**Supplementary Note: Stepwise edits to a nanobody against a BrnT family toxin**

The target was a BrnT family toxin from Cytophagales; the sequence used may be one domain of it. BrnT proteins are the toxin half of a bacterial toxin-antitoxin pair.

Target sequence: MAEFQWDSANIKHVIQDYPERANTTEEVESLFDDPKFNPLPDRVDSRGEQQYSGVGRSNQNRLLFVAFSVRNGQIRPISCRPAGRKARDSYAQDQEKTD

The binder was a nanobody, numbered sequentially along the chain shown rather than by an antibody scheme.

Starting binder sequence: QVQLVESGGGLVQAGGSLRLSCAASGSIFNILSAGWYRQAPGKERELVAAIDSGGRILYADSVKGRFTISRDNAKNTVYLQMNSLKPEDTAVYYCNFLDRQQIPRYVLYLTYWGKGTPVTVSS

In silico complex, binder last:
């Protein structure tokens, strides 16, 4: 299992600020266990921290878009939302290419 | 300990070409994604191109049609072919790998940066 960094700041931004998304820490974490999860580099923020984003299938069978960083081998989620149509189509295409 | 080494930079005239390479030394398990970034003096580091393990590719709008990213998983190497170079492409180019290591009972997400390779495009 991967290790995650959660504190009051990212719990606020990922979970609490968007109650309509029904995110939980457990569901967000489950995205990183999806063998089809293929994140790409997104941006380097103003502090030099590399951010990544990707689409995964959660343990609740939702396709979710997640932005995150990596700190000391731990995953720090930044945002999470339902995947848009283009991202869902791209995810389905990648599933057909897997083994 | 994994180290990324960029090569292939240098001085080139506008309209010319360069091919950058980024090779990992040490034990790297599986490159989940890789990216090329550039940083000109006084500017923020910006993404140039990225490629994931499934072959999905992204390019910055400023380089589309001129730059091509590719990867060789057997060599843990990522390439950036830069054609039709312009003076505004002048920057230090950095590579970044995201590695996902599965060990018994644990999964590690590790990110690596290279030291950078300077590219200068003269008019």
């Amino acid at each position: 299992m991967a290790e995650f960094q959660w504190d009051s700041a990212n719990i606020k931004h990922v979970i609490q600020d968007y109650p309509e998304r029904a995110n939980t820490t457990e569901e967000v974490e489950s995205l990183f266990d999806d063998p089809k999860f293929n994140p790409l580099p997104d941006r380097v923020d103003s502090r030099g921290e590399q951010q990544y984003s990707g689409v995964g299938r959660s343990n609740q069978n939702r396709l979710l878009f997640v932005a995150f960083s990596v700190r000391n081998g731990q995953i720090r989620p930044i945002s999470c939302r339902p995947a848009g149509r283009k991202a869902r189509d791209s995810y389905a295409q990648d599933q057909e290419k897997t083994d | 300990q994994v180290q990324l080494v960029e090569s292939g930079g240098g001085l080139v005239q506008a309209g010319g070409s360069l091919r950058l390479s980024c090779a990992a030394s040490g034990s790297i398990f599986n490159i989940l994604s890789a990216g090329w970034y550039r940083q000109a003096p006084g500017k923020e580091r910006e993404l140039v191109a990225a490629i994931d393990s499934g072959g999905r590719i992204l390019y910055a709008d400023s380089v589309k049609g001129r730059f091509t990213i590719s990867r060789d998983n057997a060599k843990n190497t990522v390439y950036l072919q830069m054609n039709s170079l312009k003076p505004e492409d002048t920057a230090v180019y950095y590579c970044n790998f995201l590695d996902r290591q599965q060990i018994p009972r644990y999964v590690l997400y590790l990110t690596y940066w290279g030291k950078g390779t300077p590219v200068t495009v003269s008019s």

The site combined a greasy strand surface (target L40, P41, V44, F68, V70 and I75) with the helix residue F32, the loop residues N38 and P39, and the chain start at M1. Polar and charged groups lay around it, among them target Q50, Y52, S90 and D94. In the starting design, binder CDR1 and CDR2 covered N38 to P41, while CDR3 ran from Y52 to F32 and M1. Framework residues Y37 and W113 packed on V44 and Q50.

Structures and outcomes alike were computed, not measured: a model scored each predicted interface, and whether any of these designs binds in reality is unknown. Each step was made on the current lead, the best design up to that point, and compared with it.

1. The edit was D52H/Y109I. Binder D52, in CDR2, packed on target N38 and L40 and sat near the like-charged D94. Binder Y109, in CDR3, packed on F32, V70 and I75 and hydrogen-bonded to the backbone of F32. Probably, the double edit left the binder holding the target less tightly, and the lead was unchanged. The model could not place the new side chains reliably, so no contacts explain the result. One likely factor is that isoleucine lacks the aromatic ring and hydroxyl that tyrosine offered, but the two edits were not separated.

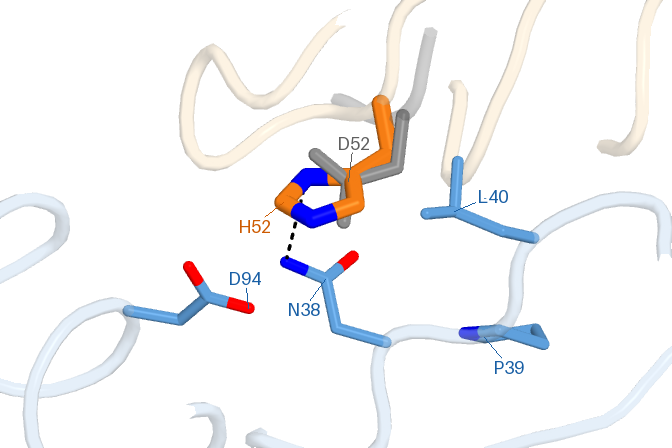
Close-up of D52H, with the old side chain in gray, the new one in orange and target residues N38, P39, L40 and D94 in blue. Throughout, dashed lines are the polar contacts of just the one model drawn; the text goes by what most predictions agree on, which may be fewer bonds.

2. The edit was S53H/L98P. Binder S53, in CDR2, hydrogen-bonded to target N38, and binder L98, in CDR3, packed on P39 and Y52. Once both edits were made, the binder was predicted to grip the target more loosely than the current lead, which was kept. The new interface was again not modelled with confidence. Histidine is much bulkier than serine and may have fitted poorly beside N38, though the share of each edit is unknown.

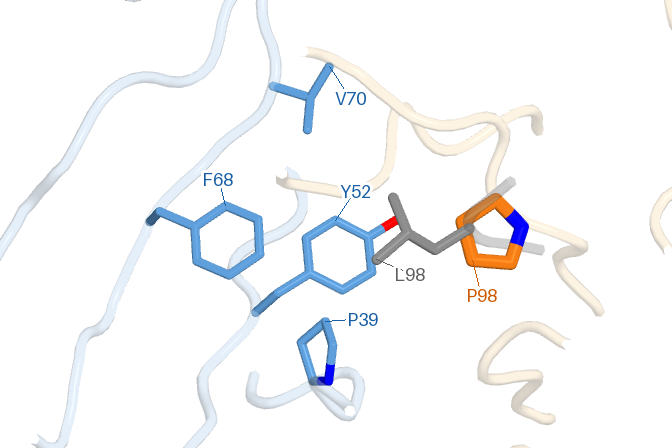
Close-up of L98P, the variant laid onto the earlier design's pose, with target residues P39, Y52, F68 and V70.

3. The edit was V107I. Binder V107, in CDR3, packed on target A2 and shared a backbone-to-backbone hydrogen bond with M1. With V107I introduced, the predicted verdict for binding was no change, and the lead stood. I107 packed on D33 instead, its earlier contacts with M1 and A2 no longer seen, while binder R56 gained a hydrogen bond to the backbone of N38. These gains and losses may roughly have cancelled.

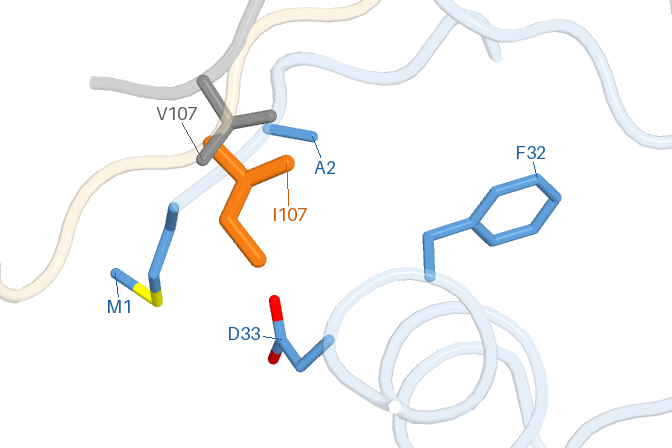
Close-up of V107I, with target residues M1, A2, F32 and D33.

4. The edit was L58Y. Binder L58, in CDR2, packed on target L40. Computationally, the binder carrying L58Y bound comparably to the current lead, which was retained. Y58 held no steady contact with the target, and two neighboring contacts went: R56 on L40 and W113 on V44. Binder Y106 newly packed on M1, which may have made up for part of this.

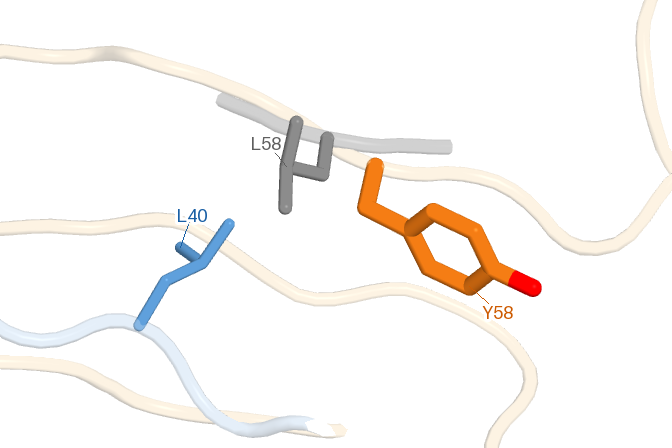
Close-up of L58Y, with target residue L40.

5. The edit was L32G/G35S. Binder L32, in CDR1, packed on target P39; G35, in the same loop, made only slight contact with P41. For the pair on this binder, predicted binding went down against the current lead, so neither edit was carried forward. The variant's contacts could not be modelled reliably. Glycine has no side chain with which to cover P39, a plausible contributor, but the effect of G35S was not isolated.

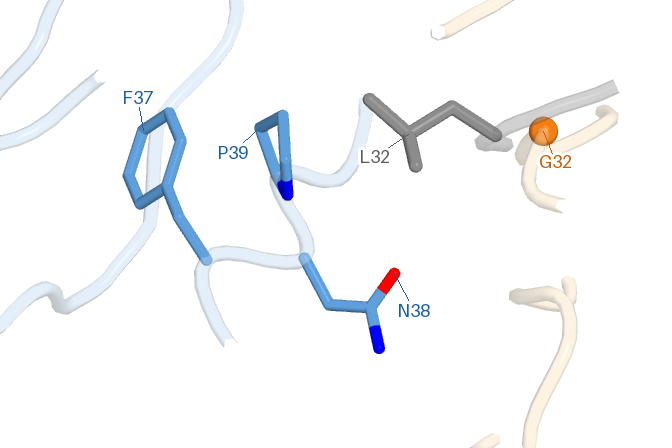
Close-up of L32G, with target residues F37, N38 and P39.

6. The edit was R105K. Binder R105, in CDR3, met the target through a backbone-to-backbone hydrogen bond with M1, not through its long side chain. For this binder, R105K was predicted to be neutral, and the lead was unchanged. K105 made only marginal contact with M1. Since the arginine side chain had no listed partner, exchanging it for another positively charged one probably had little to alter.

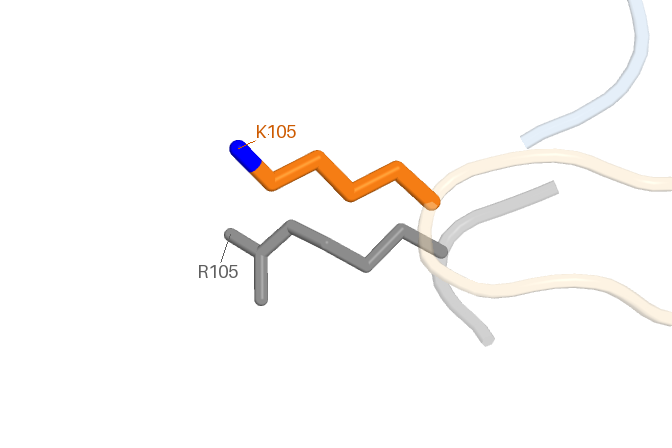
Close-up of R105K, where no target residue is close enough to be drawn.

7. The edit was R56I/Y109F. Binder R56, in CDR2, packed on target L40, hydrogen-bonded to S90 and formed a salt bridge with D94. Y109 still packed on F32, V70 and I75 and hydrogen-bonded to the backbone of F32. Probably, the double edit left the binder holding the target less tightly, and the lead was kept. No trustworthy placement was obtained for either new residue. Isoleucine cannot pair with D94 and phenylalanine has no hydroxyl, so polar contacts were likely lost at both positions, in proportions that cannot be assigned.

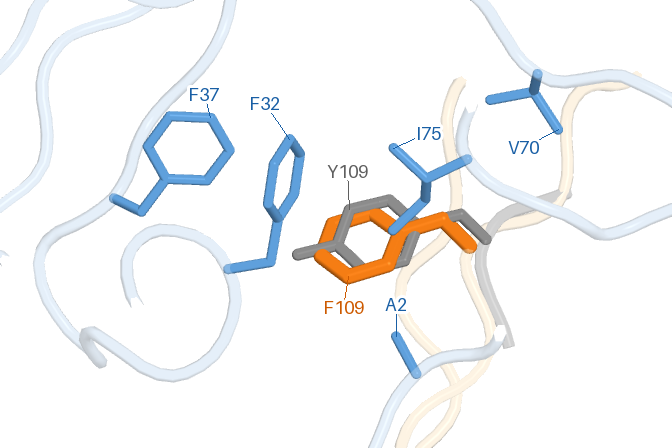
Close-up of Y109F, with target residues A2, F32, F37, V70 and I75.

8. The edit was Y109W, at the same CDR3 position, where tyrosine packed on target F32, V70 and I75 and hydrogen-bonded to the backbone of F32. Once the edit was made, the binder was predicted to grip the target more tightly than the current lead, and Y109W was carried forward. W109 packed on F32, F37, F68, V70 and I75, and its backbone hydrogen-bonded to that of G73. Elsewhere, Y37 gained a hydrogen bond to the backbone of D42, and V107 packed on M1. The larger aromatic surface of tryptophan probably suited this greasy patch and outweighed the lost bond to F32.

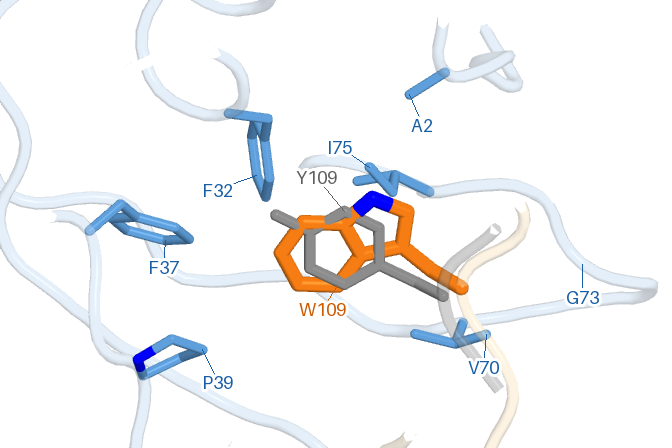
Close-up of Y109W, with target residues A2, F32, F37, P39, V70, G73 and I75.

9. The edit was L110F. Binder L110, next to W109 in CDR3, had only slight contact with target V70 and G73. With L110F introduced, the predicted verdict for binding was no change, and the lead remained as it was. F110 packed on G73. Glycine offers no side chain to pack against, so the larger ring probably gained little there.

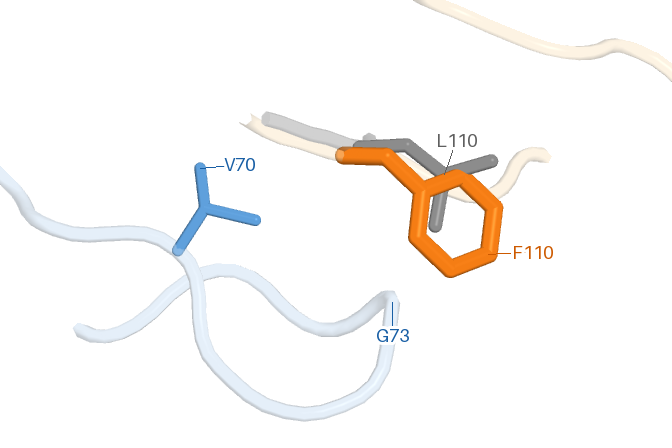
Close-up of L110F, with target residues V70 and G73.

10. The edit was L108A. Binder L108, on the other side of W109, had marginal contact with target G73. Computationally, the binder carrying L108A bound comparably to the current lead, which was retained. A108 kept the same marginal contact. Most of the leucine side chain was apparently not used against the target, so trimming it cost little.

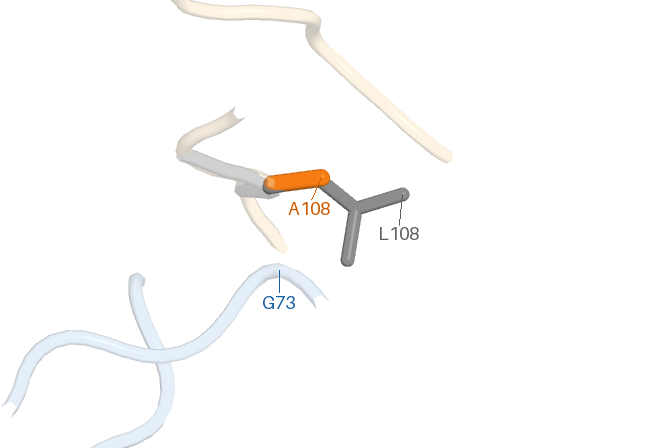
Close-up of L108A, with target residue G73.

11. The edit was D52N. Binder D52 hydrogen-bonded to target N38 and packed on N38 and L40; in the starting design it had also lain near the negative D94. For D52N on this binder, predicted binding went up against the current lead, and the edit was carried forward. N52 kept the packing and hydrogen-bonded to the backbone of N38. Binder L98 also packed on F68, while S33 lost a hydrogen bond to the backbone of P39. Asparagine is close to aspartate in size but uncharged, which probably eased repulsion from D94.

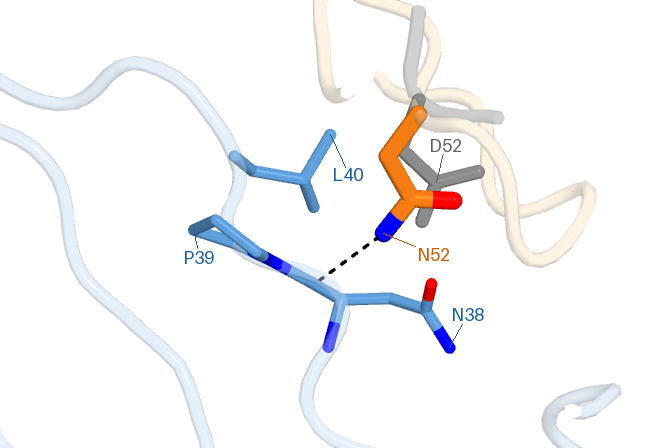
Close-up of D52N, with target residues N38, P39 and L40.

12. The edit was R105G/Y106R, on neighboring CDR3 residues. Binder R105 made slight contact with target M1, and Y106 packed on E3. For this binder, the pair was predicted to help binding, and both edits were carried forward. R106 formed a salt bridge with E3, whereas G105 had no steady contact. Y37 lost its packing on P41 and Q50 and its hydrogen bond to the backbone of D42. The pairing of opposite charges at E3 is the likeliest gain, although the edits were not tested apart.

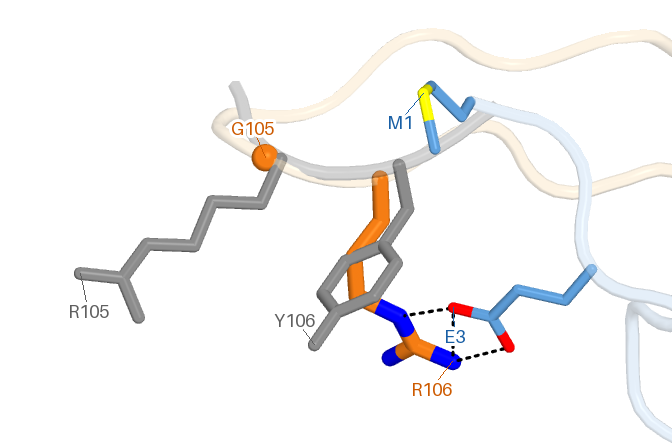
Close-up of Y106R and R105G, with target residues M1 and E3.

13. The edit was G54V/V107T. Binder G54, in CDR2, had slight contact with target N38 and Q95; V107 packed on M1 and A2 and kept its backbone bond to M1. Probably, the double edit left the binder holding the target just as tightly, and the lead was unchanged. V54 packed on N38 and D94, and T107 preserved every contact of V107. Elsewhere, N30 lost a hydrogen bond to the backbone of T98, N52 its packing on N38, and R100 a salt bridge with D99. Those losses may have offset the new packing.

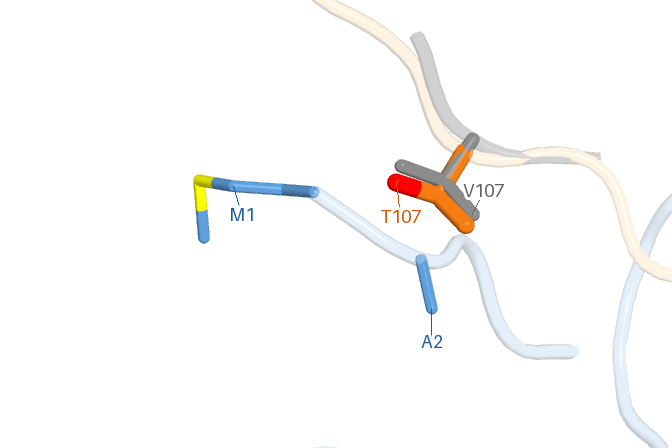
Close-up of V107T, with target residues M1 and A2.

14. The edit was S33A/G54V. Binder S33, in CDR1, had light contact with target P39, L40, P41 and Y52, and G54 touched N38 and Q95 slightly. Once both edits were made, the binder was predicted to grip the target more tightly than the current lead, and both were carried forward. A33 packed on L40 and P41, and V54 on N38, D94 and Q95. Y37 regained its packing on Q50 and its bond to the backbone of D42, while N52 lost its packing on N38. Alanine, being apolar, probably suited L40 and P41 better than serine, but the contributions of the two edits remain unresolved.

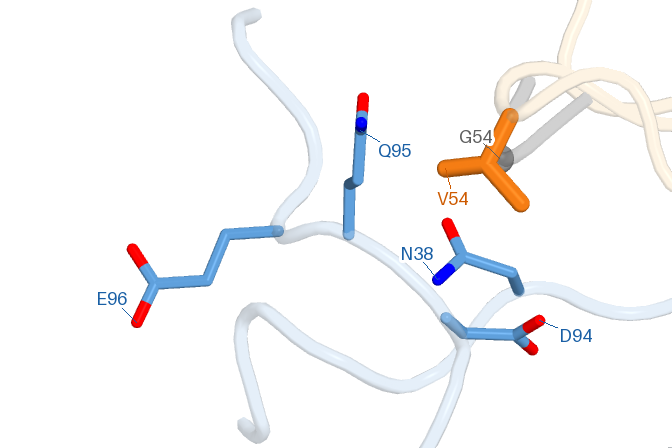
Close-up of G54V, with target residues N38, D94, Q95 and E96.

15. The edit was N30R. Binder N30, in CDR1, had no steady contact with the target. With N30R introduced, the predicted verdict for binding was no change, and the lead stood. R30 packed on K97, T98 and D99 and hydrogen-bonded to the backbone of T98, while binder R100 came near the like-charged K97. Positive charge gathering around K97 may have cancelled the benefit of the added contacts.

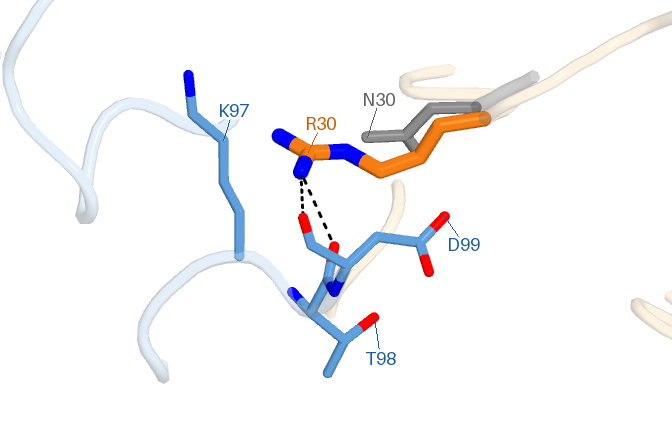
Close-up of N30R, with target residues K97, T98 and D99.

16. The edit was G105P. Binder G105 made only slight contact with target M1. Computationally, the binder carrying G105P bound comparably to the current lead, which was retained. P105 gained a backbone-to-backbone hydrogen bond with M1, yet no predicted benefit followed, and the contacts do not show why.

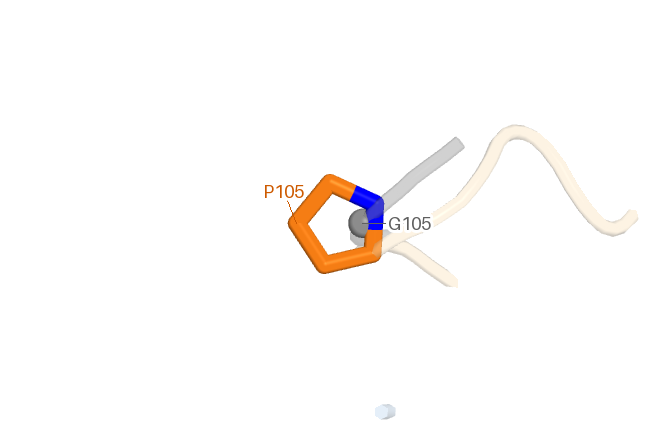
Close-up of G105P, where no target residue is close enough to be drawn.

17. The edit was V54I/F97L. Binder V54 packed on target N38, D94 and Q95, and F97, in CDR3, had slight contact with Y52. For the pair on this binder, predicted binding was flat against the current lead, and neither edit was kept. I54 packed on N38, D94 and T98, losing Q95, and L97 touched Y52 as lightly as before. The apolar side chains are similar enough that little was probably gained or lost.

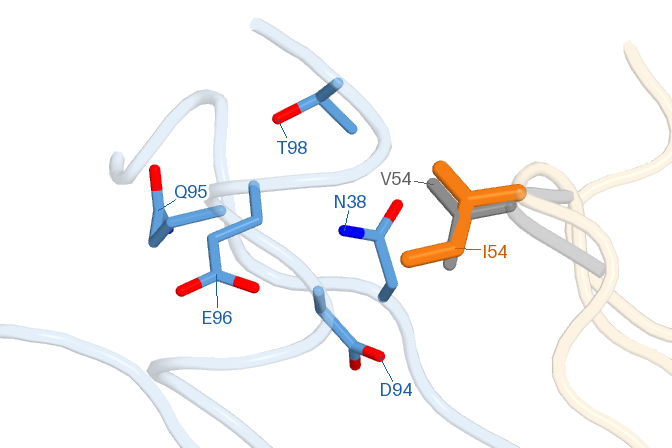
Close-up of V54I, with target residues N38, D94, Q95, E96 and T98.

The best design overall was therefore the lead established in step 14, which differs from the start by S33A, D52N, G54V, R105G, Y106R and Y109W. It was predicted to bind far better than the starting design.

Best binder sequence: QVQLVESGGGLVQAGGSLRLSCAASGSIFNILAAGWYRQAPGKERELVAAINSVGRILYADSVKGRFTISRDNAKNTVYLQMNSLKPEDTAVYYCNFLDRQQIPGRVLWLTYWGKGTPVTVSS

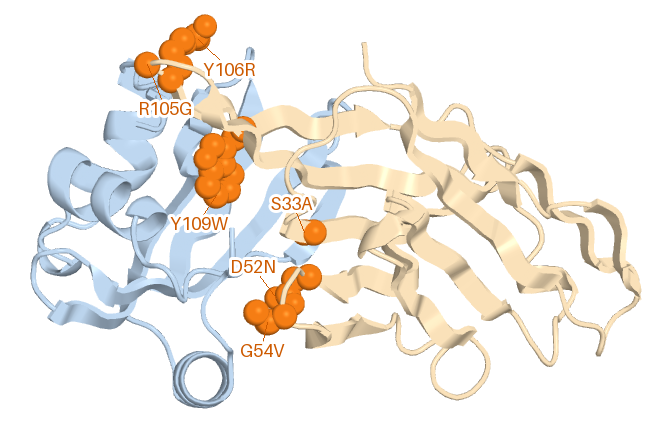
The whole final complex, with the target in pale blue, the binder in pale orange and the side chains that differ from the start as orange spheres.

**What this target wants from a binder**

The predictions favor a large aromatic side chain at binder position 109, set against target F32, F37, F68, V70 and I75. Tryptophan, tested alone, improved on tyrosine; isoleucine and phenylalanine appeared only in weaker double edits, so their own costs are uncertain. At position 52, near N38 and D94, they favor a neutral side chain of aspartate's size that can still hydrogen-bond. Histidine there was seen only in a losing pair.

Around L40 and P41, a small apolar residue at position 33 looks favorable, as does valine at 54 beside N38, D94 and Q95, though the improvement came from the two together. Arginine at 106 offers a charge partner for E3, with the same reservation about its neighboring edit. Arginine at 56 pairs with D94 and is probably worth keeping, as are leucines at 32 and 98 over P39; changes at all three were tested only within losing pairs.

Positions 105, 108 and 110 appear tolerant, and changes there offered little predicted return. Position 107 accepted isoleucine without predicted loss, and threonine in a neutral pair. The main things to avoid are negative charge near D94, extra positive charge near K97, and giving up the aromatic surface at 109.